# A nanobody against a DUF6922 protein, mutant by mutant

A phenylalanine projects from one of the target's helices, among neighbouring valine, isoleucine and alanine side chains. The target is a DUF6922 domain-containing protein from Bacteroidota, possibly just one domain of it, and the binder is a nanobody whose loops, CDR1, CDR2 and CDR3, cover this site.

Target sequence: MGHKEKPVFEKRIFWDVHFENLDYDAKAKFVIERVFERGDVPDIRNCRRYYGDEKISEVLLNAKFLPETRMYFAAAVIDKPITEFRCYKLRQSNPELFPY

Starting nanobody: QLQLVETGGGLVKPGGSLRLSCVVSGFSIDFLILAWVRQAPGKELEWVSSIFPFEGRTYYEDSVKGRFTISTDNAKNTLYLQMSSLKPEDTAVYYCARAVKVPGGLLFDHWGQGTQVTVSS

This is the structural model for those sequences.
């Protein structure tokens, strides 16, 4: 395999950083979490191609927060029960902090 | 809010075909696990088929494999069940449902109103 191509993502999902300077290797955790939180299907596909399923599963299972629907979606994509997700466990233990 | 509306049920002769539709509103089906679940008169709910988001993997109950096909049209935000080679034992109310992956399987937490399928001579 030659050099690794940069992933292609919609700029809008990285609104709070300088998009052109985003280091996809150094900031892998941030990128994976943001893409699953706010990306569309093409962003998620490109994310999986770049990072691989093992890395993505590691990051998503340990994420402190995903919106509820995105947490359910992540469970389907990485093929893990929702009960394995840190963010699910946090919601169950702190319901007043996650009213929805 | 998530809403599911089934259509396409009816009366059909054995060996016939029907296509059920489920229009989804509130969320893109790109992010949902969707399923068809049926209930025959006097019987418990029976899972029929599921489709997972993203890669579109499909799963079928053994008695419908090769006869039923689950699919989506993402542009119309619609789930389908194409039923072929229908048998009297397929007679049931068919529900469209959203699922969540849990230990041991799927939990169905949103349902449509159902559409009646009757297979009779």
């Amino acid at each position: 395999m030659g050099h690794k191509e940069k992933p292609v993502f919609e700029k809008r999902i990285f609104w709070d950083v300088h998009f052109e300077n985003l280091d996809y290797d150094a900031k892998a955790k941030f990128v994976i979490e943001r893409v699953f939180e706010r990306g569309d299907v093409p962003d998620i596909r490109n994310c999986r191609r770049y990072y691989g399923d093992e890395k993505i599963s590691e990051v998503l299972l340990n994420a402190k927060f995903l919106p509820e629907t995105r947490m359910y979606f992540a469970a389907a994509v990485i093929d893990k029960p929702i009960t394995e997700f840190r963010c699910y466990k946090l919601r169950q233990s702190n319901p007043e902090l996650f009213p929805y | 809010q998530l809403q599911l509306v089934e259509t396409g049920g009816g009366l059909v002769k054995p060996g016939g075909s029907l296509r059920l539709s489920c229009v989804v509103s509130g969320f893109s089906i790109d992010f949902l696990i969707l399923a068809w679940v049926r209930q025959a008169p006097g019987k418990e709910l029976e899972w029929v088929s599921s489709i997972f988001p993203f890669e579109g993997r499909t799963y079928y109950e053994d008695s419908v494999k090769g006869r039923f096909t689950i699919s989506t049209d993402n542009a119309k935000n619609t789930l389908y069940l194409q039923m072929s080679s229908l048998k009297p034992e397929d007679t049931a109310v068919y529900y469209c449902a959203r699922a969540v992956k849990v230990p041991g399987g799927l939990l169905f937490d949103h349902w449509g109103q159902g559409t009646q399928v009757t297979v009779s001579s």

Every structure and outcome here is a computer prediction, not a laboratory measurement. Numbering runs sequentially along each chain, with no antibody scheme, which makes that target phenylalanine Phe73. All mutations are in the binder, and each mutant is compared with the parent sequence, meaning the best design so far.

## The base of CDR3 and the tip of CDR2

What does Arg98→Tyr do at the base of CDR3, where the arginine rests against the target's Tyr72? It brings a predicted loss. The mutant cannot be placed reliably on the target, so there are no new contacts to examine. A rigid ring may fit poorly where a flexible arginine can bend alongside the tyrosine.

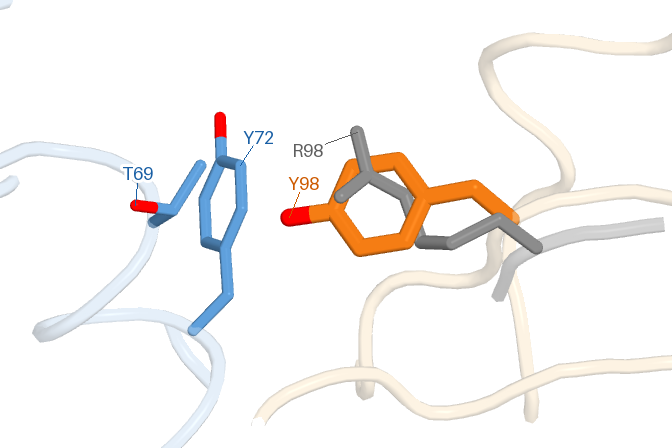
Arg98→Tyr beside target Thr69 and Tyr72, with the old side chain gray, the new one orange and target residues blue. The close-ups each come from a single predicted structure, whose polar contacts are dashed; the text counts only contacts that most of the models share.

How does Phe54→Trp fare in CDR2? The phenylalanine sits in a pocket formed by the target's Val41, Ile44, Arg45, Arg48, Phe73 and Val77. A loss is predicted, and the binder's position becomes uncertain. Tryptophan is also aromatic, but its double ring is probably too bulky for this space.

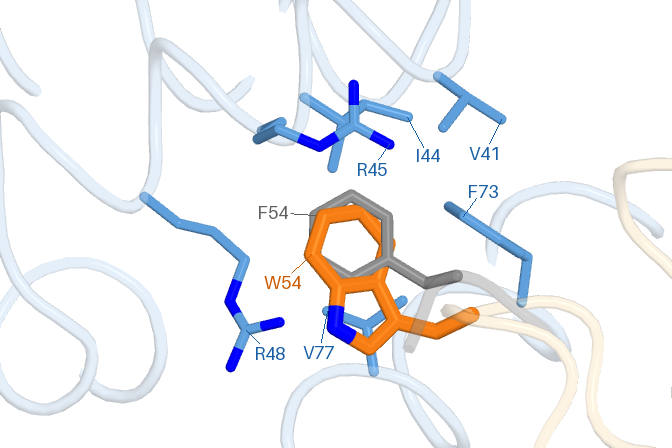
Phe54→Trp among target Val41, Ile44, Arg45, Arg48, Phe73 and Val77.

What follows from Glu55→Asp, which shortens a CDR2 side chain that forms a salt bridge with the target's Arg48? The result is a predicted gain, and this mutant becomes the parent sequence. Asp55 has no lasting contact with the target, but the binder's Arg57 now hydrogen-bonds to the backbone of target Ala76. The shorter acid may let the loop settle in a way that outweighs the missing salt bridge.

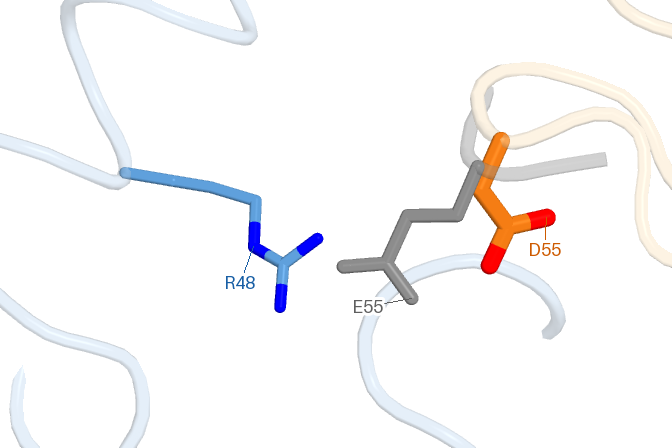
Glu55→Asp shown with the target's Arg48.

## The edge of CDR1

Does Asp30→Asn matter in CDR1, where the aspartate lies against the target's Val41? It does, as a predicted loss. Asparagine is a neutral side chain of nearly the same shape and still touches that valine, so the contacts leave this result unexplained.

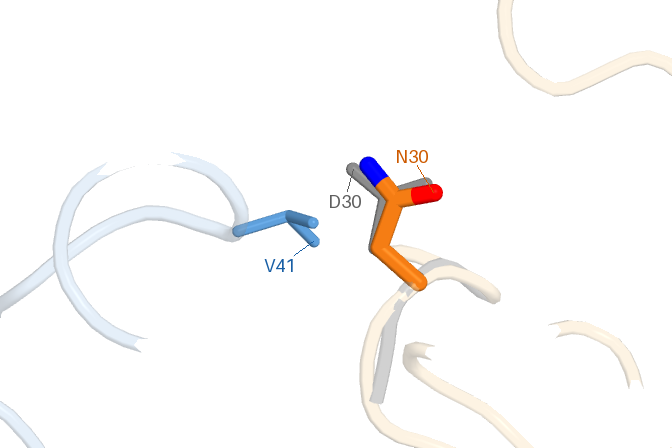
Asp30→Asn next to the target's Val41.

## Along CDR3

What happens with Asp109→Glu at the far end of CDR3, where the aspartate only grazes the target's Tyr72? The predicted loss is large, and no dependable arrangement of the complex emerges. So faint a contact hardly accounts for that. The aspartate may instead help shape the base of the loop, where one extra carbon could misplace the charge.

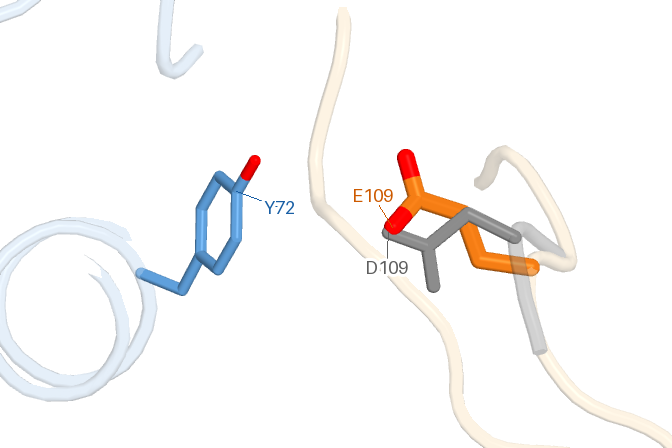
Asp109→Glu shown with the target's Tyr72.

How does Pro103→Leu affect CDR3, whose proline leans on the target's Pro81 and Thr83? This mutant shows a predicted loss. Leucine keeps the contact with target Pro81 but gives up Thr83. Because proline's ring restricts the backbone, it plausibly holds the loop in a turn that reaches both.

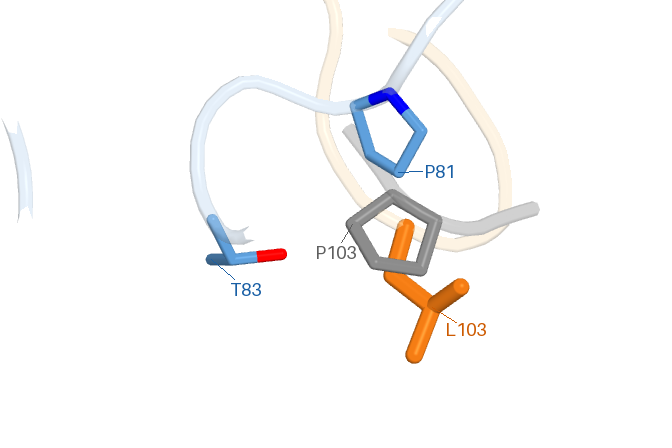
Pro103→Leu near target Pro81 and Thr83.

What comes of Lys101→Trp? This CDR3 lysine lies along the target's Asp79 and Lys80, forms a salt bridge with that aspartate, and shares a main-chain hydrogen bond with target Ile82. A large predicted loss follows, leaving the binder without a trustworthy position. Tryptophan cannot pair with the negative charge, and its bulk may also push the two backbones apart.

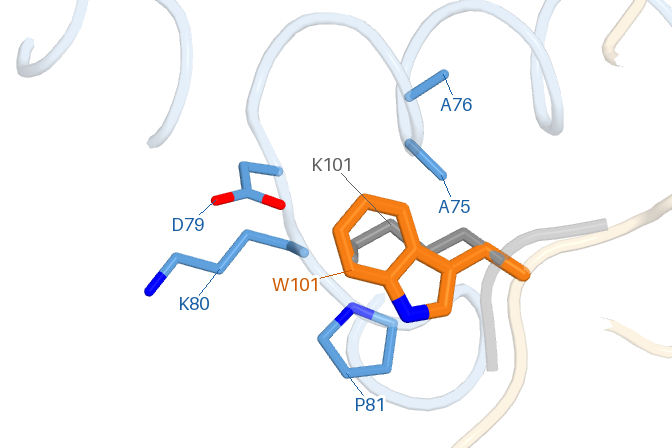
Lys101→Trp with target Ala75, Ala76, Asp79, Lys80 and Pro81.

What is the effect of Val100→Tyr, one residue earlier, where valine nestles against the target's Tyr72 and Ile82? The prediction is a large loss, with no clear picture of how the proteins meet. A long ring ending in a hydroxyl probably overfills a space suited to a compact nonpolar group.

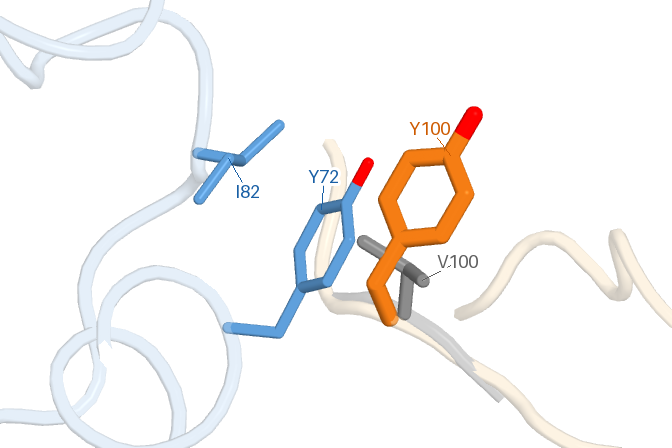
Val100→Tyr beside target Tyr72 and Ile82.

And what of Val100→Ile, which replaces the same valine against target Tyr72 and Ile82? Here there is a predicted gain, and Ile100 joins Asp55 in the parent sequence. The contact partners stay the same. Isoleucine keeps valine's branch near the backbone and adds one carbon, which likely fills the space more snugly.

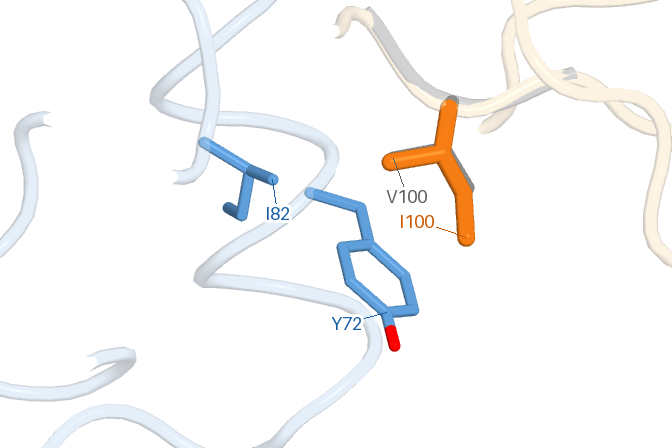
Val100→Ile beside target Tyr72 and Ile82.

## CDR1 and CDR2 against the helices

How does Phe54→Ile play out in CDR2, where the ring occupies the pocket between the target's Ile44, Phe73 and their neighbours? It produces a large predicted loss, and the mutant has no well-defined place on the target. Isoleucine is hydrophobic too, which suggests that the pocket also calls for the reach and flat shape of phenylalanine.

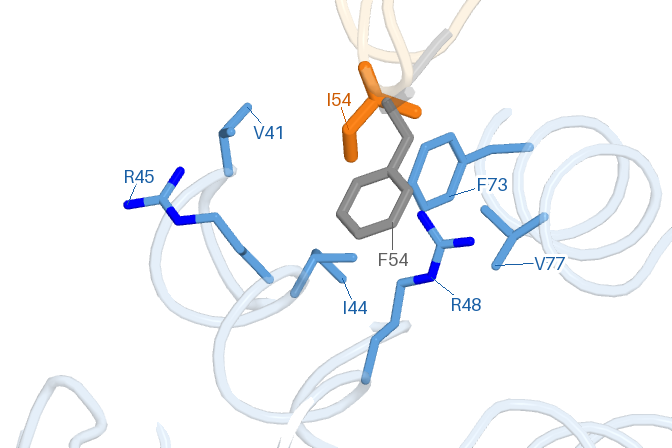
Phe54→Ile among target Val41, Ile44, Arg45, Arg48, Phe73 and Val77.

What does Ile33→Leu change in CDR1, where the isoleucine touches the target's Ala76? It gives a large predicted gain and is carried into the parent sequence. Leu33 itself makes no persistent target contact, but its neighbours rearrange. Binder Phe31 picks up target Asp40 and Ile44, and binder Phe52 reaches target Phe73. Meanwhile, binder Pro53 leaves target Phe73 and Ala76, and binder Arg57 loses a salt bridge with target Asp79. Leucine and isoleucine differ only in where they branch, so the benefit is probably indirect, with altered packing between the loops seating the aromatic rings better.

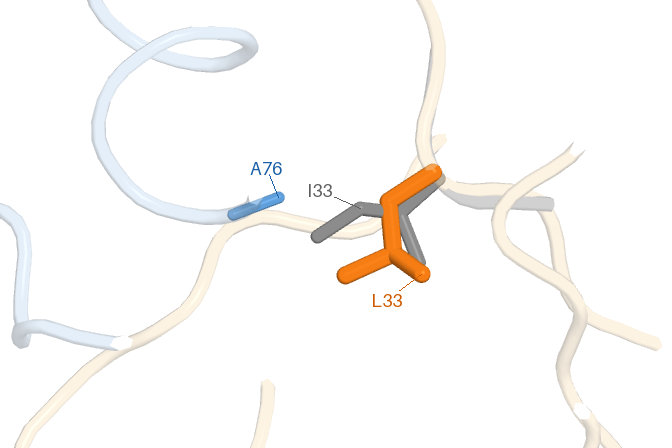
Ile33→Leu shown with the target's Ala76.

How does Asp30→Val compare, putting a nonpolar group where the CDR1 aspartate meets the target's Val41? The prediction is essentially unchanged, and the parent sequence keeps Asp30. Valine makes the same contact. Since it is tolerated, removal of the charge seems unlikely to be the whole explanation for the earlier asparagine result.

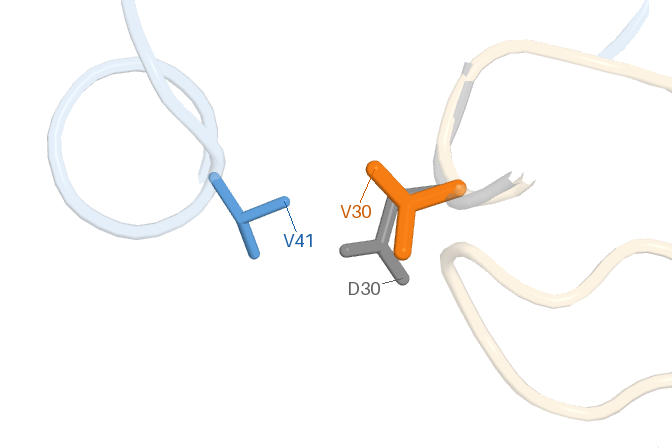
Asp30→Val next to the target's Val41.

What happens with Leu32→Val, at a CDR1 position that just brushes the target's Thr69? The outcome is a predicted loss. Val32 has no regular contact with the target, although binder Val102 now touches target Ile82. The leucine may serve mainly to support the binder's own loops, a job that a shorter side chain could do less well.

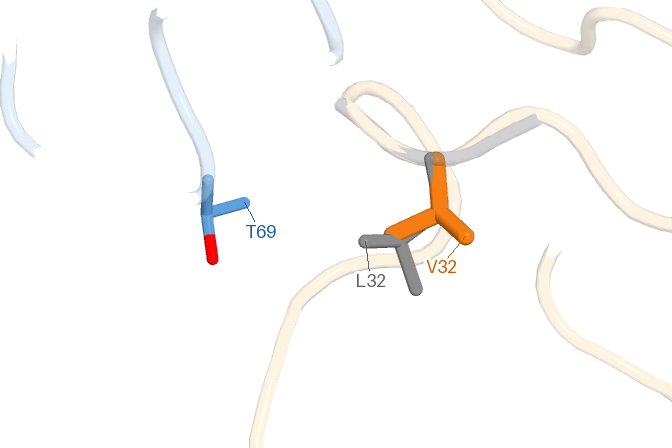
Leu32→Val shown with the target's Thr69.

What does Phe54→Ile do now that the parent sequence carries Leu33? The phenylalanine fills the same pocket and also makes a backbone hydrogen bond with the target's Arg45. A loss is again predicted, though a less severe one. Isoleucine retains the hydrogen bond but packs only against target Ile44 and Phe73. Elsewhere, binder Phe31 reaches target Val41, binder Asp55 forms a salt bridge with target Arg48, and binder Val102 meets target Ile82. These additions apparently cannot make up for a partly empty pocket.

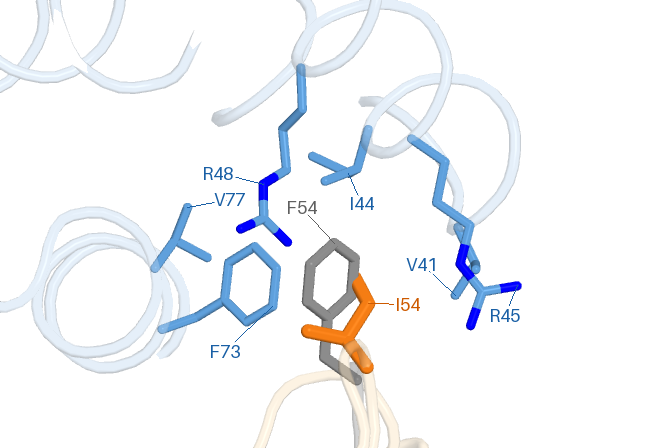
Phe54→Ile with target Val41, Ile44, Arg45, Arg48, Phe73 and Val77 drawn.

How does Phe54→Leu fare, with a differently branched side chain replacing the ring in that pocket? It too comes out as a predicted loss. Leucine touches only target Val41 and Phe73, and the backbone hydrogen bond disappears. The same outside contacts appear as with isoleucine, while binder Phe31 lets go of target Ile44. Each aliphatic side chain seems able to cover just part of the surface that phenylalanine spans.

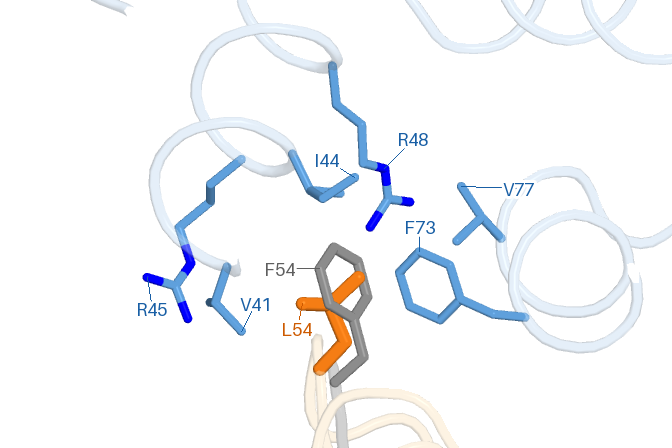
Phe54→Leu among target Val41, Ile44, Arg45, Arg48, Phe73 and Val77.

What results from Phe31→Tyr, which adds a hydroxyl to the CDR1 ring lying against the target's Asp40, Ile44, Arg70 and Phe73? The mutation leads to a predicted loss. Tyrosine hydrogen-bonds to the backbone of target Gly39 and Val41 and rests on Val41, Arg70 and Phe73, but no longer on Asp40 or Ile44. Satisfying the hydroxyl may draw the ring out of its seat, and the new bonds may do little more than replace bonds to water.

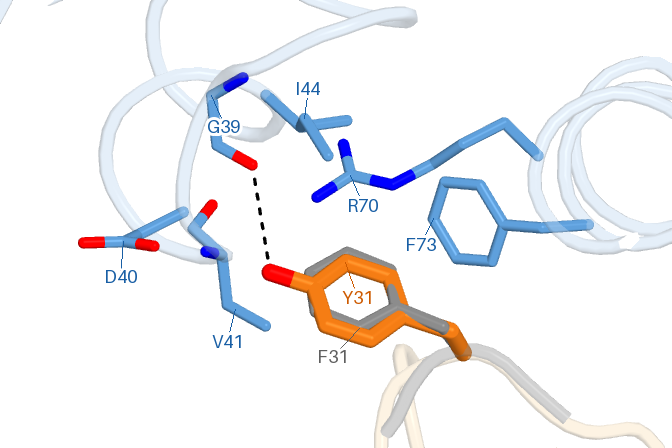
Phe31→Tyr with target Gly39, Asp40, Val41, Ile44, Arg70 and Phe73.

What about Leu32→Gln, a polar replacement for the CDR1 leucine that skims the target's Thr69? A predicted loss results, and glutamine finds no stable partner on the target. The contacts say little, but together with the valine mutant this suggests that both leucine's shape and its nonpolar character matter within the binder.

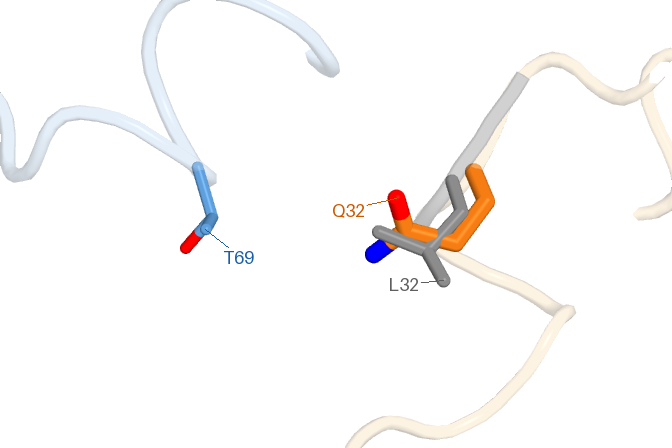
Leu32→Gln shown with the target's Thr69.

## Around the target's Tyr72 and Ala76

How does Ile100→Trp affect CDR3, where isoleucine sits against the target's Tyr72 and Ile82? The mutant suffers a large predicted loss. Tryptophan keeps target Tyr72 but trades Ile82 for Thr69, and the adjacent binder Lys101 loses its packing against target Lys80 and Pro81. As with tyrosine here, the ring appears too big, and it probably displaces the neighbouring stretch of loop.

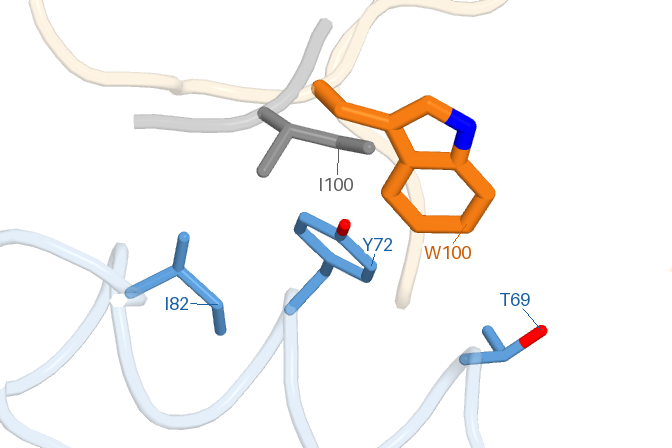
Ile100→Trp near target Thr69, Tyr72 and Ile82.

What does Arg57→Lys do in CDR2, where arginine hydrogen-bonds to the backbone of the target's Ala76? Neither a clear gain nor a clear loss is predicted, so Arg57 stays. Lysine holds no consistent target contact, and binder Lys101 slips off target Pro81. The arginine's hydrogen bond therefore seems to add little in this parent sequence, a reason for caution in crediting it with the earlier predicted gain from Glu55→Asp.

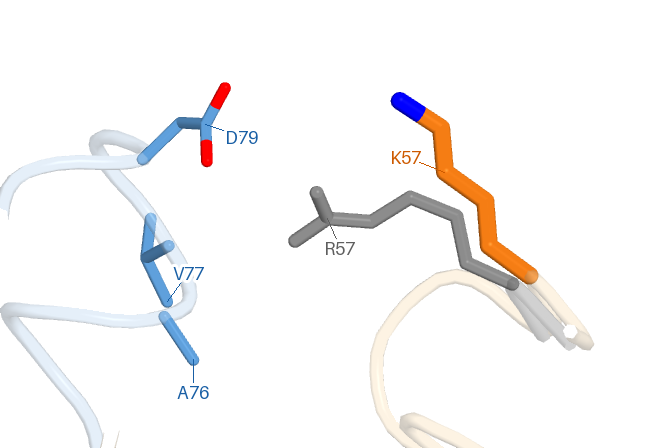
Arg57→Lys shown with target Ala76, Val77 and Asp79.

## The whole interface

The best design of the series carries Ile33→Leu + Glu55→Asp + Val100→Ile. It shows a large predicted gain over the starting nanobody, and its interface is modelled with confidence.

Final nanobody: QLQLVETGGGLVKPGGSLRLSCVVSGFSIDFLLLAWVRQAPGKELEWVSSIFPFDGRTYYEDSVKGRFTISTDNAKNTLYLQMSSLKPEDTAVYYCARAIKVPGGLLFDHWGQGTQVTVSS

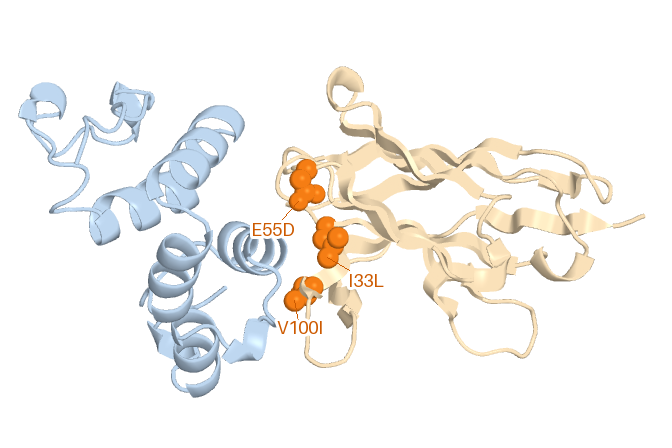
The final complex, with the target pale blue, the binder pale orange and the side chains that differ from the start as orange spheres.

The predictions favor a binder that brings phenylalanines to the surface around the target's Phe73. Binder Phe54 fills the pocket there and is preferred over tryptophan, isoleucine and leucine, while binder Phe31 does better without a hydroxyl. In CDR3, they favor a medium, branched nonpolar residue at position 100, ideally isoleucine among those tried, against target Tyr72 and Ile82. Nearby, binder Arg98 lies on that same tyrosine, Lys101 supplies a positive charge for target Asp79, and Pro103 covers target Pro81 and Thr83.

Binder positions with little direct contact matter as well, probably by shaping the loops. The predictions prefer leucine at 32 and 33, and aspartate over the longer glutamate at 55 and 109. There is some freedom at 57, which accepts lysine, and at 30, which accepts valine though not asparagine.

The changes to avoid, as far as these predictions go, are aromatic rings at binder positions 98, 100 and 101, leucine in place of the proline at 103, and a side chain at 54 that is either bulkier or smaller than phenylalanine.